Scientist: The target is nitrate reductase from Paenibacillaceae, possibly a single domain: MMNDLSVVRSLELPHGYIAAGYVRNYIWDYLHGYHTRTPLNDIDVIYYNKEELDEEVEKKLEQQLKQATGNPLWSVKNQARMHIQNGNRPYLSIQDAISYWPETATAVAITLEADNRISYVCPHGLDDMFECRVRQSPLFKDEAYYQKRVRGKQWEAIWPKLTFIGL

The starting nanobody is: QVQLVESGGGLVQPGGSLRLSCAASGFTFSKRYMNWVRQPPGKGLEWVSGISPNSDKTTYADSVEGRFTIIRDNDKKMVYLQMTSLKTEDTAVYYCARYYYVEGEVDLDHEGQGTQVTVSS

The two are predicted to dock like this:
């Protein structure tokens, strides 16, 4: 965790964070007493820059992270442009962007400050994450997609303490 | 209810042409990225093409670029795939799909039955 956060900080991204499943899965592994992290599909780096929306910038940053770490799982996305992908209004900030993510426990981002403190963005709080609750985010309105996504993930096989709301 | 209804498939000879259609309902079609994906016999889904909400960006898999054209009509809530110079390798069930950005990746959400394209001599 600290190594990944340090590498991302070195990019000096505008409002740069690691988010989503990276954070959520770490906490659920901890709460299940796992001593080895469960596998990740990706490492989600997000930032917010209205002044530079070219997707090629994101691809270059991804390659830098992959080359620097030898890890192919890095993803880099500028949230200032991602509203188009989901049919939302333009986002105002990182907090605004992630507030629309499908689950409250997924809508979390972390960053390493210059003094090595960890800062969090959690527009729906952390209660559902720490209490092992899977809940649709209040601002994510596509209930059918939420249900299909969560059923398909089969998270209960990895984290049996999870409780599922709205299924 | 979200619905995506594919049509226009059929049997064609190599080098032939087909135009696939997808009728969409139950969501704000004009605000969504739309895609075609296909499932060849005995294989998993593969992405074919995508189109932005206002048609200003189109993308294609390397295997179809130059032969396939994706088009949308927001007034009619339709997505089309114009296929030319068809090859036996294009044989598959074709689906249209919505684009979701979730956890740093694109999730292609397809709902329909698909339409069969068979390219054979």
């Amino acid at each position: 965790m600290m190594n990944d956060l340090s590498v991302v900080r070195s990019l000096e991204l505008p409002h740069g964070y690691i988010a989503a499943g990276y954070v959520r899965n770490y906490i659920w592994d901890y709460l299940h007493g796992y001593h080895t992290r469960t596998p990740l599909n990706d490492i989600d780096v997000i930032y917010y820059n209205k002044e530079e929306l070219d997707e090629e910038v994101e691809k270059k940053l991804e390659q830098q992270l992959k080359q620097a770490t030898g890890n192919p799982l890095w993803s880099v996305k500028n949230q200032a442009r991602m509203h188009i992908q989901n049919g939302n209004r333009p986002y105002l900030s990182i907090q605004d962007a992630i507030s629309y993510w499908p689950e409250t426990a997924t809508a979390v981002a972390i960053t390493l400050e210059a003094d090595n403190r960890i800062s969090y963005v959690c527009p729906h709080g952390l209660d559902d994450m720490f209490e092992c609750r899977v809940r649709q985010s209040p601002l994510f309105k596509d209930e059918a997609y939420y249900q299909k996504r969560v059923r398909g993930k089969q998270w209960e096989a990895i984290w049996p303490k999870l409780t599922f709301i709205g299924l | 209810q979200v619905q995506l209804v594919e049509s226009g498939g059929g049997l064609v000879q190599p080098g032939g042409s087909l135009r696939l259609s997808c009728a969409a309902s139950g969501f704000t079609f004009s605000k969504r990225y739309m895609n075609w994906v296909r499932q060849p016999p005995g294989k998993g889904l593969e992405w074919v093409s995508g189109i932005s909400p206002n048609s200003d960006k189109t993308t294609y898999a390397d295997s179809v670029e130059g032969r396939f054209t994706i088009i949308r009509d927001n007034d009619k809530k339709m997505v089309y795939l114009q296929m030319t110079s068809l090859k036996t390798e294009d044989t598959a069930v074709y689906y249209c799909a919505r684009y979701y950005y979730v956890e740093g990746e694109v999730d292609l959400d397809h709902e329909g039955q698909g339409t069969q394209v068979t390219v054979s001599s």

Colleague: Every structure and outcome here is predicted, and none is measured.

Scientist: Numbering each chain sequentially, we begin with Y101T. Binder Tyr101 lies against target Lys77, Gln79, Met82 and Gln85, hydrogen-bonding to Gln79 and, through its backbone, Asn86. Should Y101T be avoided?

Colleague: Yes, predicted binding drops, and no reliable pose emerges. Threonine is probably too short to cover the surface the ring spans. The starting design remains the current lead.

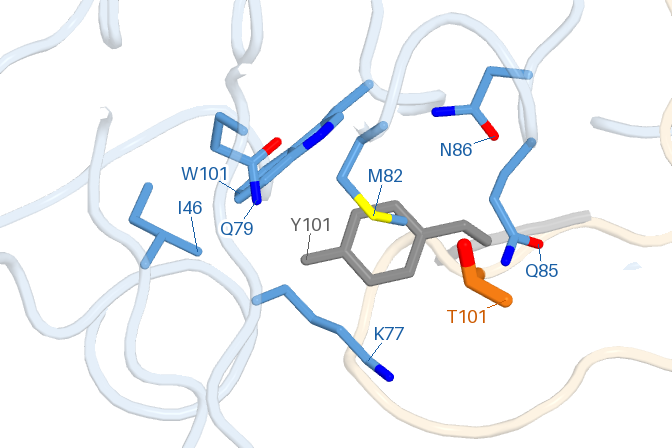
Y101T near target Lys77, Gln79, Met82 and Gln85, with the old side chain gray, the new one orange and target residues blue. Dashes in these pictures mark polar contacts in a single prediction; a bond that most other predictions lack is treated as absent in the text.

Scientist: E105Y replaces binder Glu105, which sits near the similarly charged target Asp42. How does it fare against the current lead?

Colleague: About equally in the predictions, so it is not kept. Tyr105 finds no lasting contact, and any relief from repulsion seems to count for little.

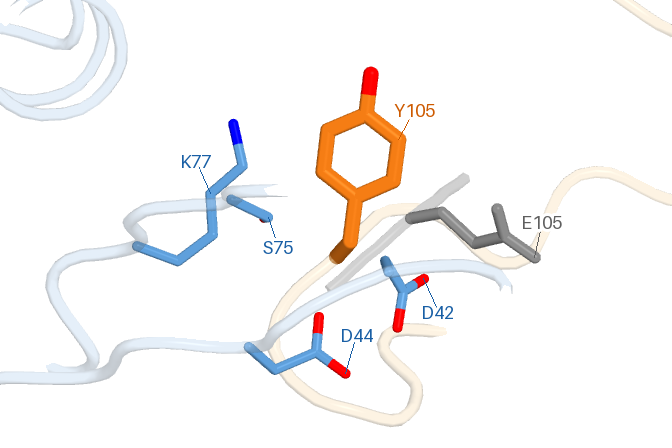
E105Y beside target Asp42, Asp44, Ser75 and Lys77.

Scientist: Y101M/V102Y changes binder Tyr101, on the target's Met82 patch, and binder Val102, which meets target Pro102, Tyr145 and Arg149. What happens to affinity?

Colleague: Predicted affinity falls, so both are dropped. The binder's placement becomes uncertain. Losing one ring or crowding in another could be responsible, but the pair doesn't separate these effects.

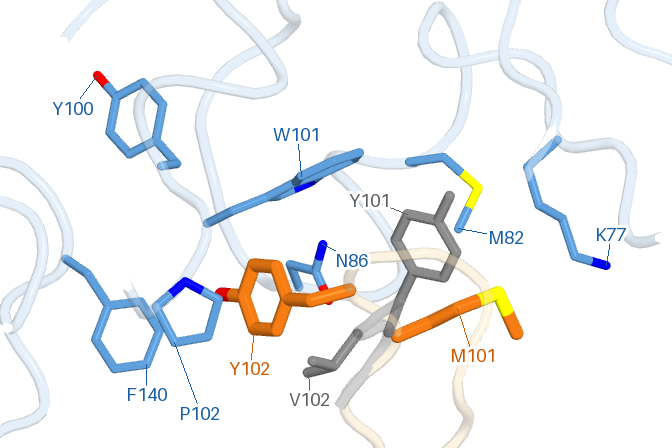
Y101M/V102Y among target Lys77, Met82, Trp101, Pro102 and Phe140.

Scientist: Binder Leu108 has no stable contact with the target. Is L108I expected to enhance or reduce affinity?

Colleague: It is expected to enhance it, and joins the current lead. Ile108 also lacks a steady partner, so contacts don't explain the gain. Branching nearer the backbone might favor a useful loop shape.

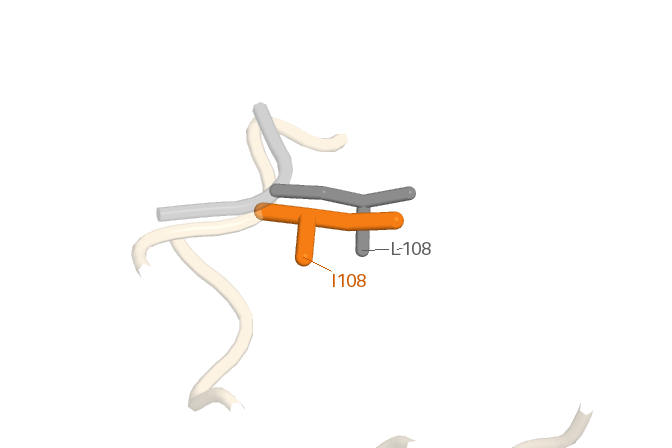
L108I, with no target residue near enough to draw.

Scientist: Binder Gly104 hydrogen-bonds through its backbone to target Asp44 and Ser75. Does the G104Q variant bind more tightly or more loosely than the current lead?

Colleague: Far more loosely, by prediction, and without a dependable pose. Glycine stays. The loop as it stands may need its small size or flexibility to lie there.

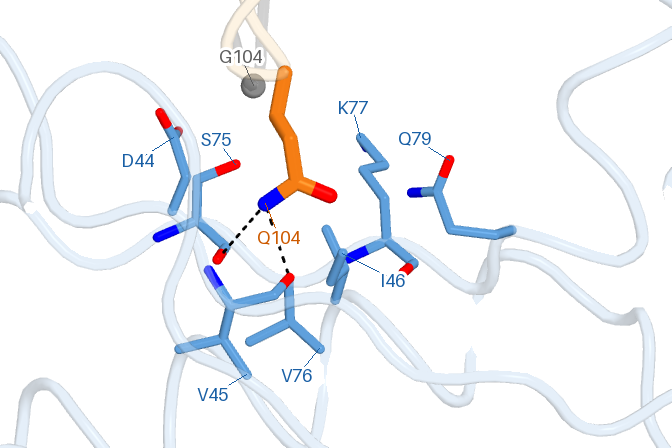
G104Q near target Asp44, Ile46, Ser75 and Lys77.

Scientist: Binder Pro53 rests against target Ile84. Should P53M be avoided?

Colleague: Yes, modelled binding weakens, so proline remains. There is no trustworthy pose to inspect, but flexible methionine may lose the rigid turn that presents this small hydrophobic contact.

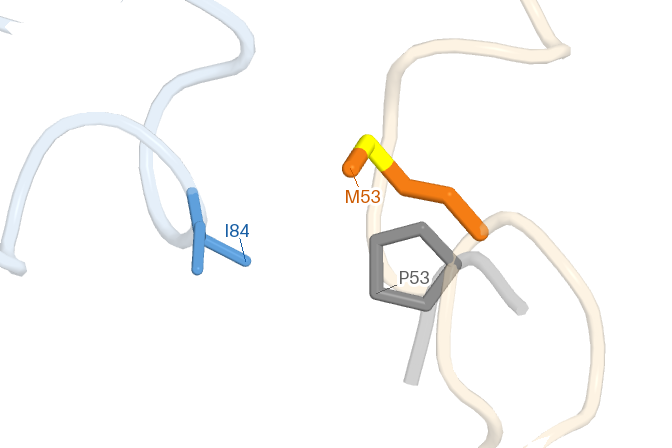
P53M beside target Ile84.

Scientist: V106I enlarges binder Val106, which has no consistent target contact. How does it compare with the current lead?

Colleague: It is predicted to fare better and is carried forward with L108I. Ile106 just grazes target Gln85. The extra carbon may help the loop pack, though so light a contact explains little.

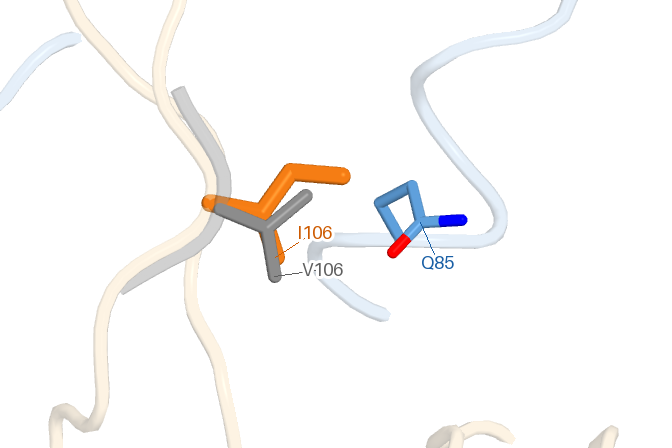
V106I beside target Gln85.

Scientist: G104Q now comes on this updated lead, where the backbone of binder Gly104 still bonds to target Asp44 and Ser75. What happens to affinity?

Colleague: Computed affinity falls steeply, again with no clear placement, and the mutation is discarded. Binder Ile106 apparently does not help the loop accommodate glutamine.

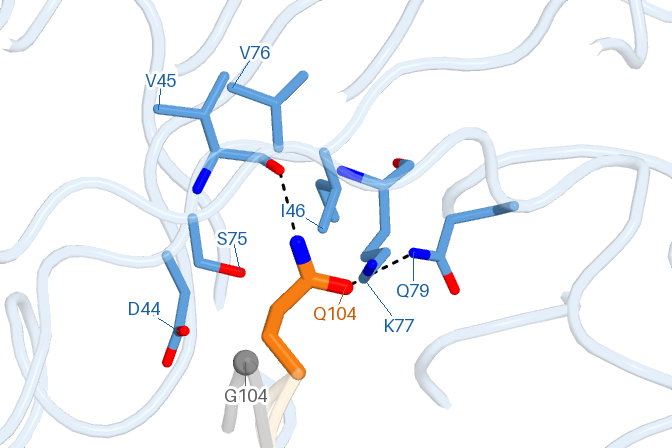
G104Q with target Asp44, Ser75, Val76 and Gln79.

Scientist: Binder Lys31 only brushes target Ile84 and Gly87. Is K31I expected to be affinity-enhancing or affinity-reducing?

Colleague: Enhancing, by prediction, so it enters the current lead. Ile31 settles against target Gly87, although binder Gly104 loses its bond to target Ser75. A compact nonpolar group may fit the exposed backbone at Gly87 better than a long, charged one.

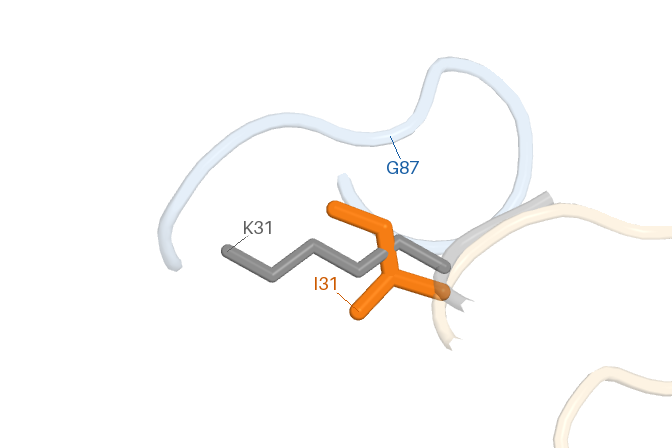
K31I next to target Gly87.

Scientist: Y101T/D107W alters binder Tyr101, still against target Lys77, Met82 and Gln85, and binder Asp107, which skims target Tyr145. Is binding tighter or looser?

Colleague: Much looser in the model, with no convincing pose, and neither is kept. Y101T already hurt alone, so the missing ring is a likely contributor. Tryptophan's share is unknown.

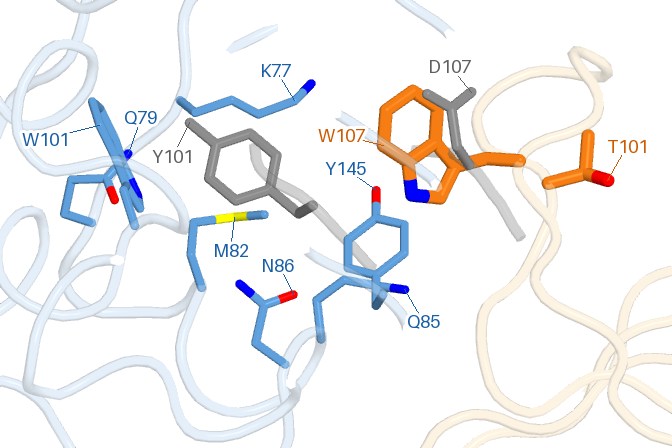
Y101T/D107W laid onto the earlier design's pose, with target Lys77, Met82, Gln85 and Tyr145.

Scientist: Binder Asp109 leans on target Tyr145, close to the negative charge of target Asp142. Should D109G be avoided?

Colleague: On this lead, yes: predicted binding drops sharply. Gly109 makes only glancing contact with target Tyr145 and Lys148. Binder Tyr100 gains a hydrogen bond to target Asp142, but binder Arg32 loses one to target Asn86. Lost packing and a floppier loop may outweigh the reduced repulsion.

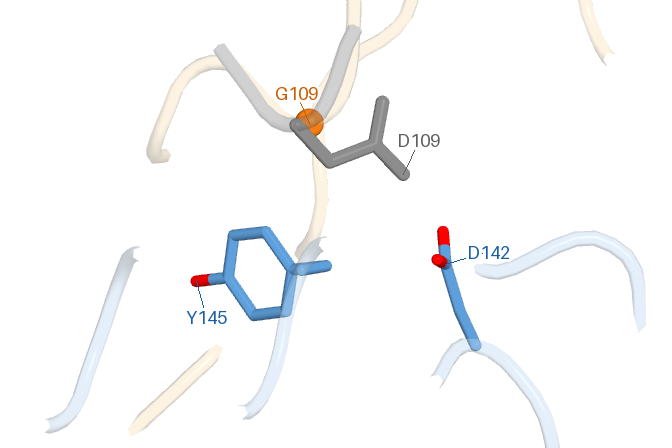
D109G near target Asp142 and Tyr145.

Scientist: I31D/Y100I replaces binder Ile31, on target Gly87, and binder Tyr100, which contacts target Asn86, Pro102, Phe140 and Tyr145 and bonds to the backbone of the target's own Tyr100. How does it fare?

Colleague: About equally, as modelled, so the current lead stands. Asp31 lightly touches target Ile84 and Gly87, while Ile100 retains target Phe140 and Tyr145. Binder Val102 gains target Tyr145, and binder Gly104 regains its bond to target Ser75, perhaps offsetting the losses.

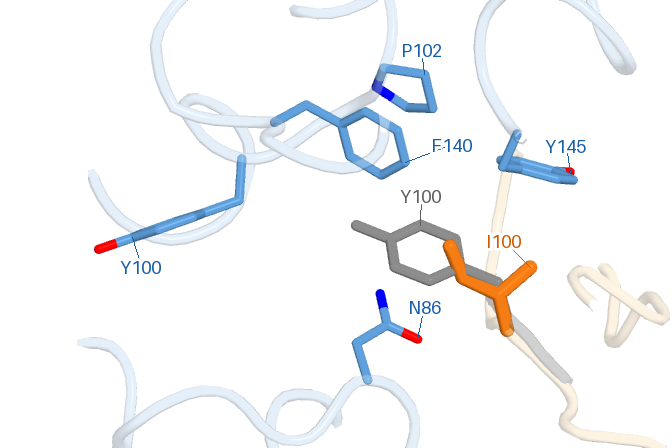
Y100I among target Asn86, Tyr100, Pro102, Phe140 and Tyr145.

Scientist: Binder Ile31 sits on target Gly87, and binder Ile108 now grazes target Tyr145 and Lys148. What happens to affinity with I31K/I108Y?

Colleague: It is predicted to fall a long way, so both isoleucines stay. Lys31 scarcely reaches target Ile84 and Gly87, Tyr108 holds no steady contact, and binder Arg32 loses its bond to target Asn86. Undoing K31I probably costs something, and the bulky ring may also disturb the loop.

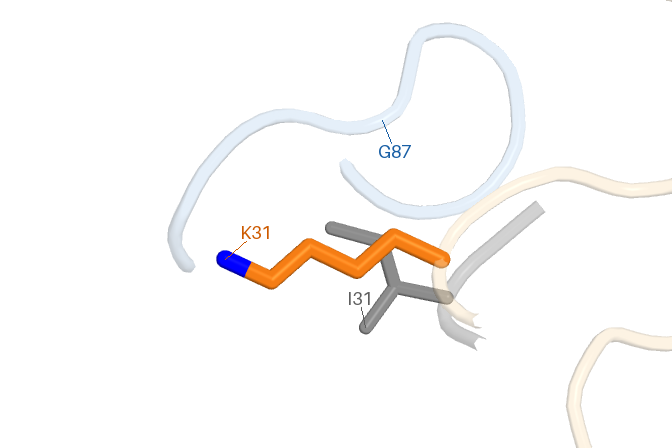
I31K beside target Gly87.

Scientist: Y101N/G104I changes binder Tyr101, on the target's Met82 patch, and binder Gly104, whose backbone bonds to target Asp44. Is it expected to enhance or reduce affinity?

Colleague: It is expected to reduce it greatly, and is set aside. No pose is reliable. Both positions have been sensitive before, so either the lost ring or the added bulk could matter.

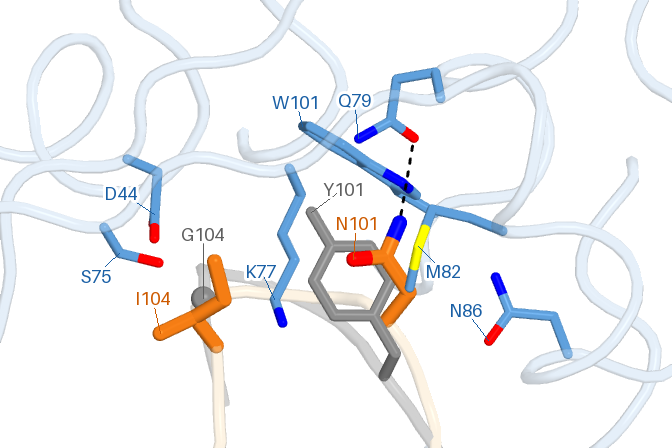
Y101N/G104I near target Asp44, Ser75, Lys77 and Met82.

Scientist: G104Q/D109G replaces binder Gly104, bonded to target Asp44, and binder Asp109, against target Tyr145 and near Asp142. Does this variant bind more tightly or more loosely than the current lead?

Colleague: More tightly, the predictions say, and both are kept, although each alone was very damaging. Gln104 lies against target Asn41 and Asp42, with backbone bonds to Asp42 and Lys153, while Gly109 brushes target Lys148. Binder Tyr100 gains a bond to target Asp142, but binder Tyr101 loses its bond to target Gln79, and binder Ile31 leaves target Gly87. Moving the glycine plausibly lets the loop bend elsewhere, giving glutamine room.

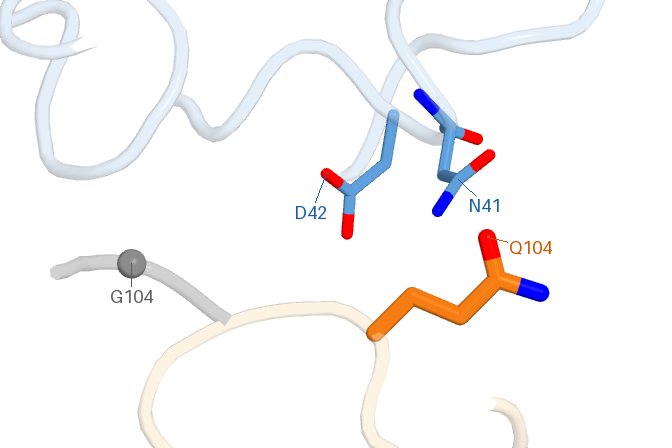
G104Q beside target Asn41 and Asp42, with the old binder laid onto the new pose.

Scientist: Which design is best overall?

Colleague: The one carrying K31I/G104Q/V106I/L108I/D109G, predicted to be far better than the start, with a confidently modelled interface: QVQLVESGGGLVQPGGSLRLSCAASGFTFSIRYMNWVRQPPGKGLEWVSGISPNSDKTTYADSVEGRFTIIRDNDKKMVYLQMTSLKTEDTAVYYCARYYYVEQEIDIGHEGQGTQVTVSS

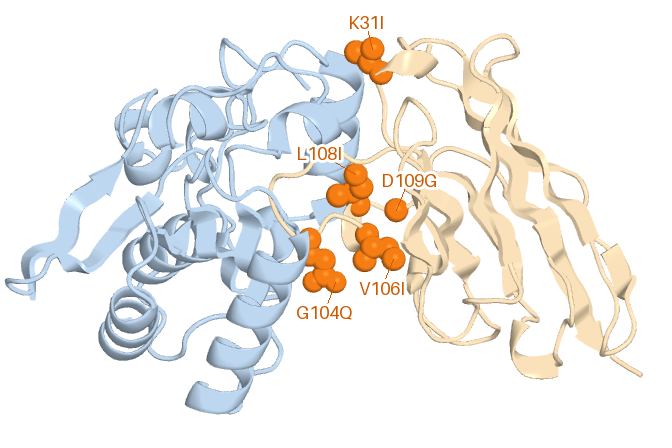
The whole final complex, with the target pale blue, the binder pale orange and side chains that differ from the start as orange spheres.

Scientist: What does this target want from a binder?

Colleague: The predictions favor a long loop with a nonpolar center. Binder Tyr101 covers target Lys77, Met82 and Gln85, and every variant replacing it fares worse. Binder Val102 meets target Trp101 and Pro102. Binder position 100 seems to suit a hydrophobic group against target Phe140 and Tyr145, with isoleucine tolerated alongside I31D.

Around that center, the model shows complementary charges. Binder Glu103 pairs with target Arg24, Arg149 and Lys153, binder Glu105 with the latter two, and binder Asp107 with Lys153. Binder Arg98 and Lys57 pair with target Asp142 and Glu55, respectively. No round isolates these salt bridges.

Loop shape appears to matter too. In the binder, the predictions favor isoleucine at 31, 106 and 108, the last ending up against target Tyr145, Arg149 and Lys153. They disfavor methionine in place of binder Pro53, and either G104Q or D109G alone, while favoring those two mutations together.